Biochemist: The target is the small subunit of molybdopterin converting factor from Actinomycetes: MAVVTVRYWAGAKRAAGVDHEMLAADTVGRLRAVLAERPALLQLSVVASFLVDGQRAHDTTALGDGAEVDVLPPFAGG

The starting binder is an antibody Fv: VH: EVQLVQSGAEVKKPGSSVKVSCKASGGIFSRLAISWVRQAPGQGLEWMGVINLLFDTTNYAQKFQGRVTITADESTSTAYMELSSLRSEDTAVYYCARTDEKDHDPFALHYWGQGTLVTVSS VL: NFMLTQPHSVSESPGKTVTISCTRSSGDDIFAIVQWYQQRPGSAPTTVIYDDDKRPSGVPDRFSGSIDSSSNSASLTISGLKTEDEADYYCQSSDFSAGIAVFGGGTKLTVL

Where do they meet?

Structural biologist: The structures and binding outcomes here are all computed, not measured. I label binder residues VH or VL, numbered sequentially along each chain; unlabelled residues are the target's. The site combines a hydrophobic surface, including Trp9, Leu51 and Leu72, a helix carrying positive Lys13 and Arg14, and a tail running from Pro73 through Phe75 to Gly78.

Biochemist: Should VL p.Lys54Tyr bind worse than the starting design?

Structural biologist: No, it is predicted to bind about the same. This CDR-L2 lysine sits near the like-charged Lys13, while tyrosine only grazes Lys13 and Asp19. Removing that repulsion seems to matter little, so the start remains our working design.

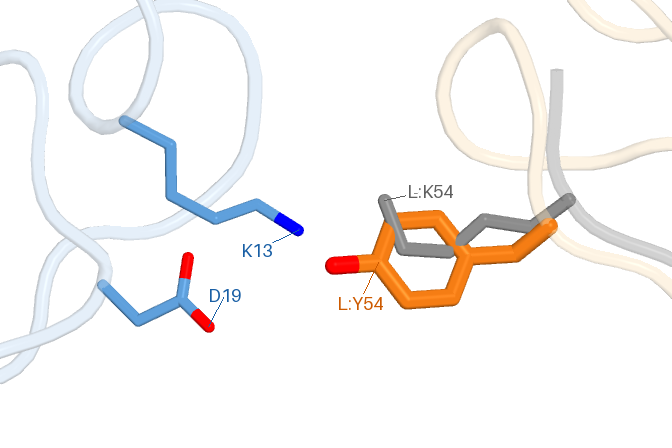
VL p.Lys54Tyr beside Lys13 and Asp19, with the old side chain gray, the new one orange and target residues blue. Throughout, dashed lines are the polar contacts of just the one model drawn; the description keeps to bonds found in a majority of the models.

Biochemist: Is the VH p.His104Phe mutant a better binder?

Structural biologist: No, they're on par in the prediction, so histidine stays. Either ring in CDR-H3 rests against Trp9, Leu51 and Leu72, although phenylalanine misses Asp70. Extra hydrophobicity brings no evident benefit.

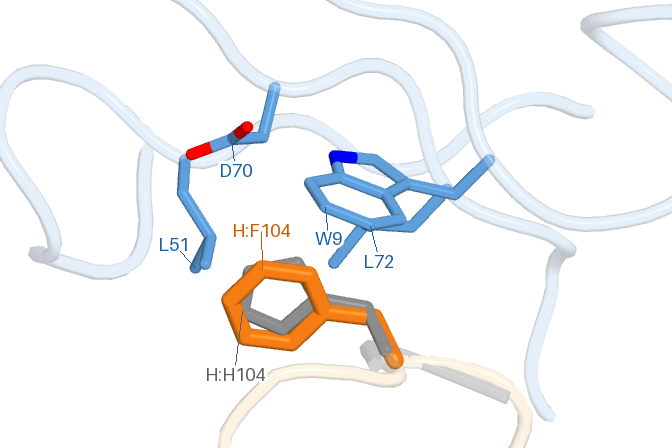
VH p.His104Phe with Trp9, Leu51, Asp70 and Leu72.

Biochemist: Does VH p.Thr57Ile tighten or loosen the complex?

Structural biologist: Neither; modelled binding is about level, and threonine stays. This CDR-H2 position trades Ala76 and Gly77 for Phe75, while VH Asn59 gains a hydrogen bond to the Ala76 backbone. Gains and losses may cancel.

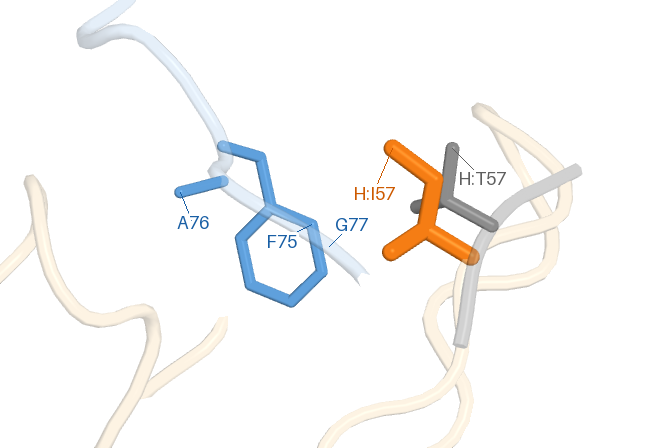
VH p.Thr57Ile with Phe75, Ala76 and Gly77.

Biochemist: With VH p.His104Phe and VL p.Phe31Tyr together, would binding remain the same?

Structural biologist: Yes, it is expected to, and neither is kept. VH Phe104 has the same neighbours as histidine here. In CDR-L1, tyrosine preserves the backbone hydrogen bond with Gly11 and now packs against it. It retains Leu44, Pro73 and Pro74 but loses Ala12, Val47 and Leu72.

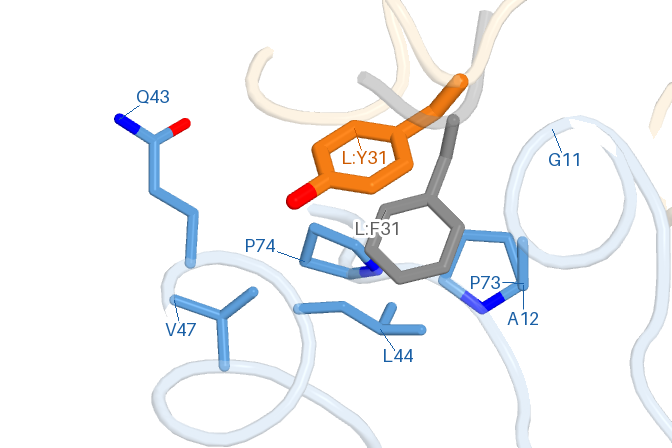
VL p.Phe31Tyr with Gly11, Ala12, Leu44, Val47, Pro73 and Pro74.

Biochemist: Should VH p.Thr58Ile with VL p.Phe96Tyr bind worse?

Structural biologist: No, predicted binding is similar, and the working design stands. In CDR-H2, isoleucine gives up threonine's faint touch on Gly77. In CDR-L3, tyrosine loses Ala10 but still meets Pro73 and Pro74, and prolines generally suit aromatic rings.

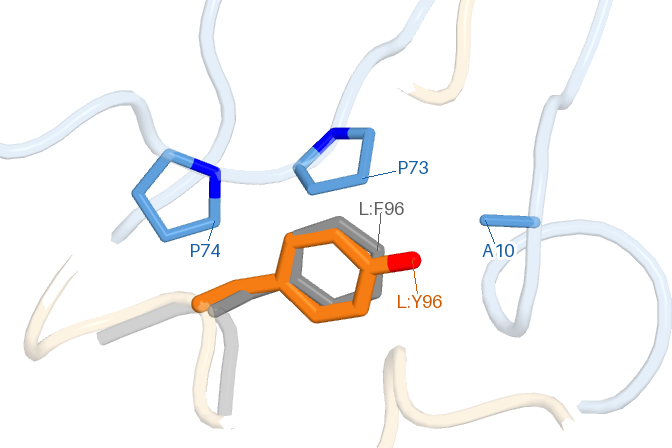
VL p.Phe96Tyr with Ala10, Pro73 and Pro74.

Biochemist: Does VL p.Phe31Gly with VL p.Lys54Tyr make a better binder?

Structural biologist: No, it is computed to be on par, so neither carries forward. Glycine loses the ring's broad packing and the backbone bond, merely brushing Gly11, and tyrosine skims Lys13. VH Asp105 gains Ala10 and VL Ile67 gains Arg14, but the contacts don't readily explain why losing the ring costs so little.

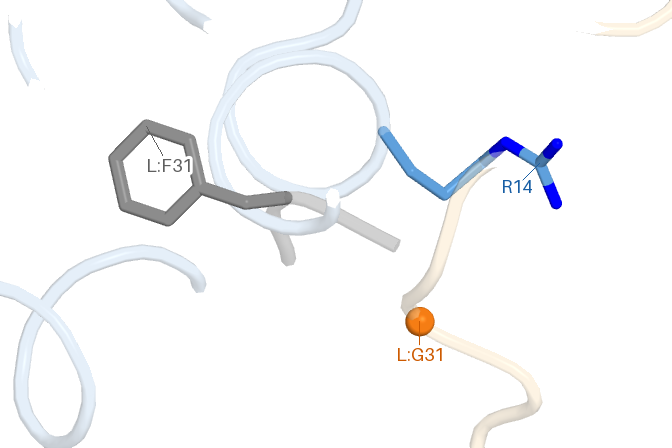
VL p.Phe31Gly with Arg14, the old binder overlaid on the new pose.

Biochemist: Does VH p.Thr58Tyr tighten or loosen the complex?

Structural biologist: It tightens the modelled complex and joins the working design. Threonine hardly reaches Gly77, whereas tyrosine lies against Gly78 and bonds with it backbone to backbone. VH Asn59 also bonds to the Ala76 backbone, though VH Thr57 loses its tail contacts. Since isoleucine finds no steady contact here, a flat ring may suit the exposed glycine backbone better.

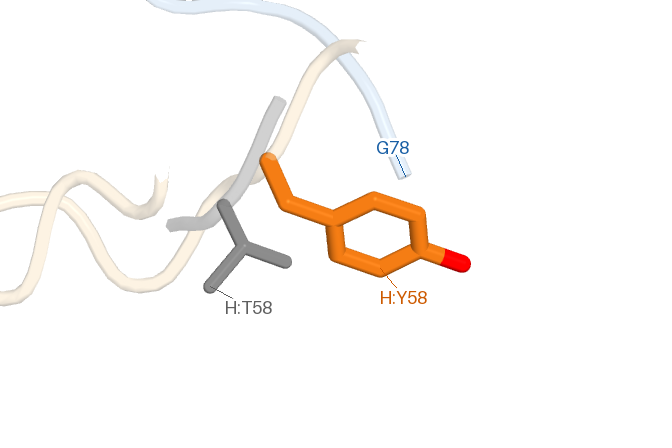
VH p.Thr58Tyr with Gly78.

Biochemist: If VL p.Gly99Pro were the only difference from that design, would binding remain the same?

Structural biologist: No, it is predicted to increase, and proline is kept. The CDR-L3 glycine has no stable partner, but proline settles against Phe75, although the VH Asn59 bond disappears. Proline probably helps by covering the aromatic ring, and perhaps by stiffening the loop.

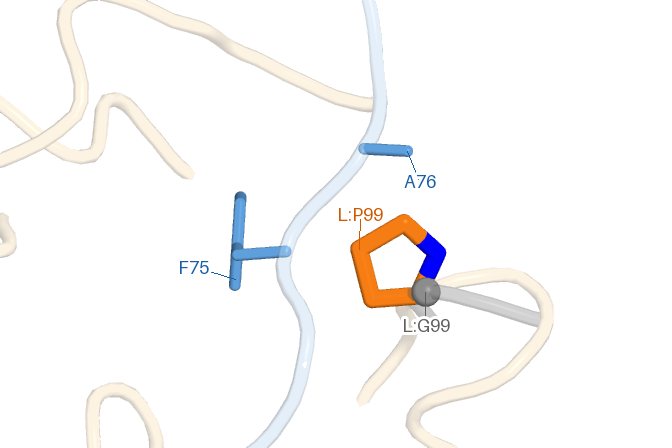
VL p.Gly99Pro with Phe75 and Ala76.

Biochemist: Should VL p.Asp51Arg with VL p.Phe96Ser bind worse than the working design?

Structural biologist: Yes, the prediction is worse, and both are dropped. Arginine in CDR-L2 forfeits the salt bridge to Lys13, instead contacting Trp9 and bonding to the Tyr8 backbone. Serine scarcely reaches Pro73 and Pro74, which phenylalanine covers. Either loss could be responsible.

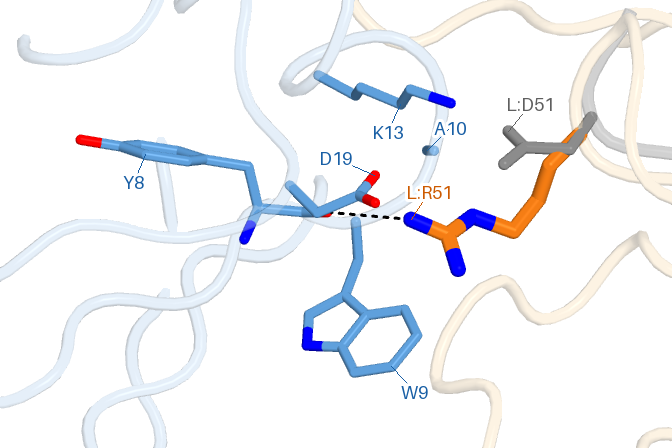
VL p.Asp51Arg with Tyr8, Trp9, Ala10, Lys13 and Asp19.

Biochemist: Is the mutant with VH p.His104Lys and VL p.Ile33Thr a better binder?

Structural biologist: Yes, it's the better predicted binder and becomes the working design. Lysine keeps Trp9 and Leu72 and exchanges Asp70 for Leu51, plausibly using its long hydrocarbon stem. Threonine in CDR-L1 touches Ala10 as isoleucine does, and VL Ile30 gains Ala15. Neither mutation can take the credit alone.

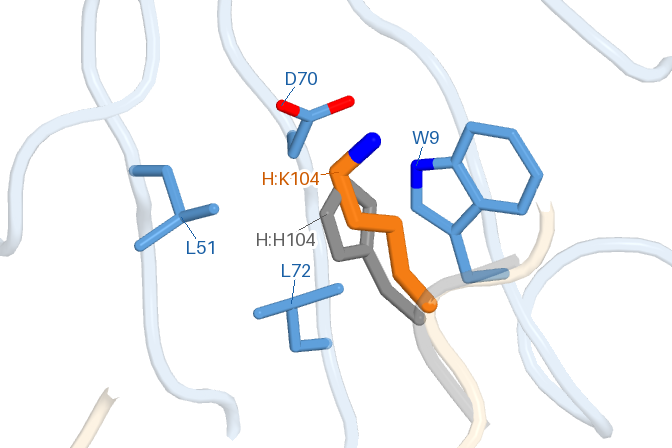
VH p.His104Lys with Trp9, Leu51, Asp70 and Leu72.

Biochemist: Does VL p.Asp52Asn tighten or loosen the complex?

Structural biologist: Neither, in the model, so aspartate stays. The neutral amide loses this CDR-L2 salt bridge to Arg14, and VL Ile30 loses its backbone bond to that arginine. New packing between VL Ile67 and Arg14 may compensate.

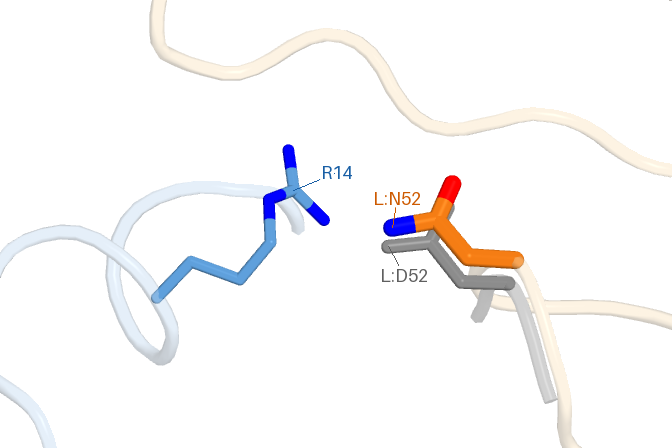
VL p.Asp52Asn with Arg14.

Biochemist: With only VH p.Asp105Glu, would binding remain the same?

Structural biologist: Yes, computed binding holds about steady, and the mutation is left out. Both acids in CDR-H3 touch Ala10, so a longer side chain with the same charge appears to fit.

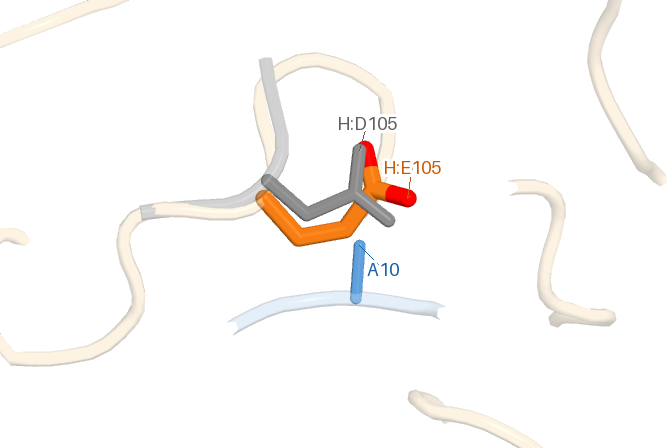
VH p.Asp105Glu with Ala10.

Biochemist: Should VH p.Pro106Ser with VL p.Ala32Gly bind worse?

Structural biologist: Yes, far worse by prediction, and both are discarded. Serine in CDR-H3 still meets Phe75, and glycine in CDR-L1 keeps the backbone bond to Arg14. However, VH Val50 and VH Phe107 lose Phe75, and VL Ile30 loses its Arg14 bond, while VH Phe55 gains Phe75 and VH Arg31 bonds to Gly54. Both mutations add flexibility, which may unsettle their neighbours, but their effects can't be separated.

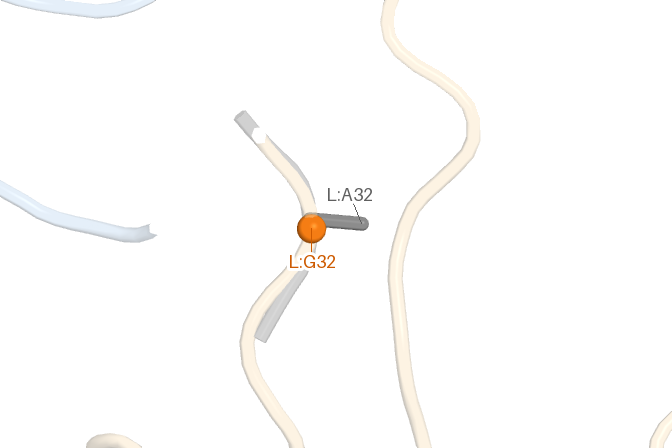
VL p.Ala32Gly, with no target residue near enough to draw.

Biochemist: Is VH p.Asp103Ser a better binder than the working design?

Structural biologist: No, it's predicted to be poorer, so aspartate remains. Either residue in CDR-H3 only brushes Trp9, leaving the result unexplained by contacts. Loop shape or longer-range electrostatics might contribute.

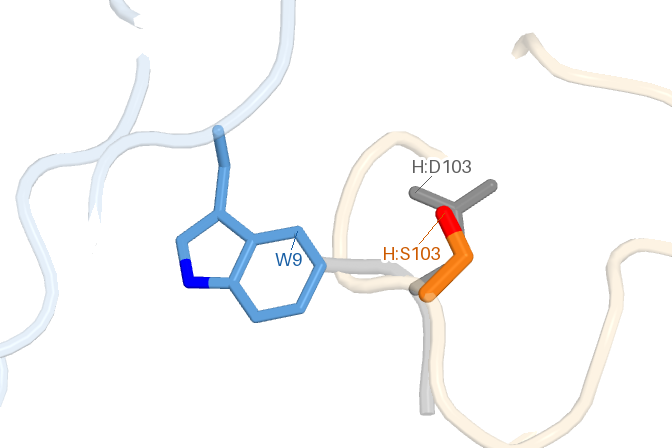
VH p.Asp103Ser with Trp9.

Biochemist: Does VH p.Lys104Gly tighten or loosen the complex?

Structural biologist: Neither; modelled binding hardly shifts, and lysine stays. Its packing against Trp9, Leu51 and Leu72 gives way to glancing contacts with Trp9, Leu72 and Pro73. This side chain seems dispensable, which cautions against crediting lysine for the earlier paired gain.

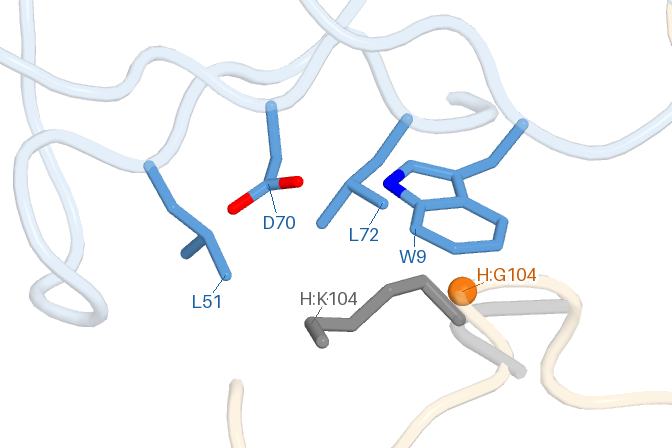
VH p.Lys104Gly with Trp9, Leu51, Asp70 and Leu72.

Biochemist: If VH p.Asp105Arg were the only change, would binding remain the same?

Structural biologist: No, it is expected to fall sharply, and the mutant is set aside. Arginine keeps Ala10 and adds Trp9, but brings positive charge close to Lys13. Since glutamate is tolerated, charge reversal is the likely cause.

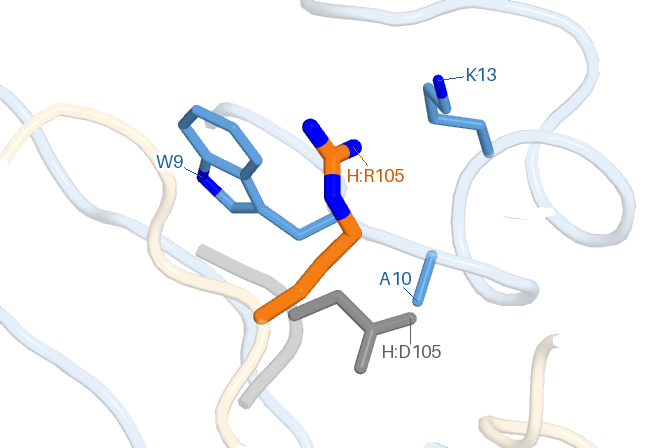
VH p.Asp105Arg with Trp9, Ala10 and Lys13.

Biochemist: Should VH p.Phe55Tyr with VL p.Pro99Leu bind worse?

Structural biologist: Yes, predicted binding is weaker, so neither is kept. Tyrosine in CDR-H2 retains Ser49 and Arg56 but loses Leu51, Leu72 and the backbone bond to Arg56. VL Leu99 still touches Phe75, joined by VH Thr57. The hydroxyl may suit the target's leucines poorly, or CDR-L3 may miss proline's rigidity.

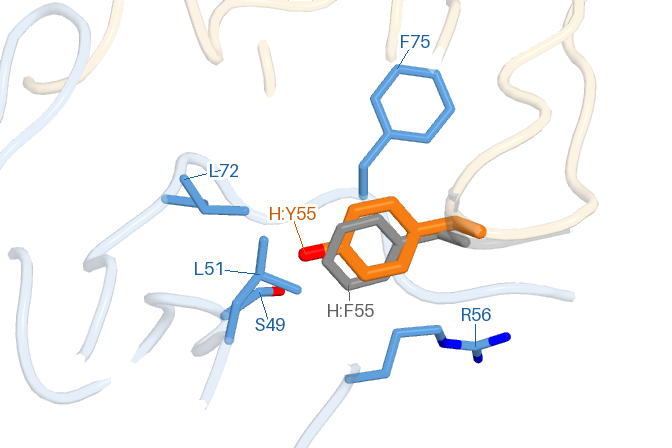
VH p.Phe55Tyr with Ser49, Leu51, Arg56, Leu72 and Phe75.

Biochemist: Which design is best overall?

Structural biologist: The one carrying VH p.Thr58Tyr, VH p.His104Lys, VL p.Ile33Thr and VL p.Gly99Pro. It is predicted to bind far better than the start, with a confidently modelled interface: VH: EVQLVQSGAEVKKPGSSVKVSCKASGGIFSRLAISWVRQAPGQGLEWMGVINLLFDTYNYAQKFQGRVTITADESTSTAYMELSSLRSEDTAVYYCARTDEKDKDPFALHYWGQGTLVTVSS VL: NFMLTQPHSVSESPGKTVTISCTRSSGDDIFATVQWYQQRPGSAPTTVIYDDDKRPSGVPDRFSGSIDSSSNSASLTISGLKTEDEADYYCQSSDFSAPIAVFGGGTKLTVL

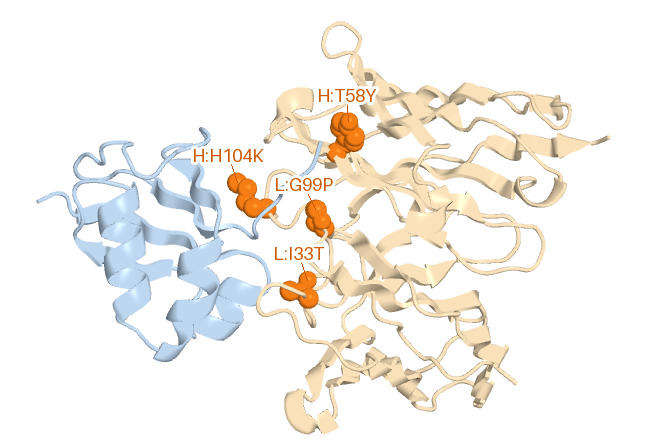
The whole final complex, with the target pale blue, the binder pale orange and the changed side chains as orange spheres.

Biochemist: So what does this target want from a binder?

Structural biologist: The predictions favor holding its tail, with tyrosine at VH 58 against Gly78 and proline at VL 99 against Phe75, each supported by a single mutation. They also favor an acid at VH 105, near Lys13, and aspartate at VH 103.

Paired mutations give less certain support for VL Asp51 opposite Lys13, VL Phe96 over the target's prolines, VH Phe55 on its leucines, VH Pro106 with VL Ala32, and VL Thr33 with VH Lys104. Close contact alone is a poor guide, since VH 104 and VL 31 tolerate even glycine in the designs tried. Above all, the predictions argue against positive charge at VH 105 and against making VH 106 and VL 32 more flexible together.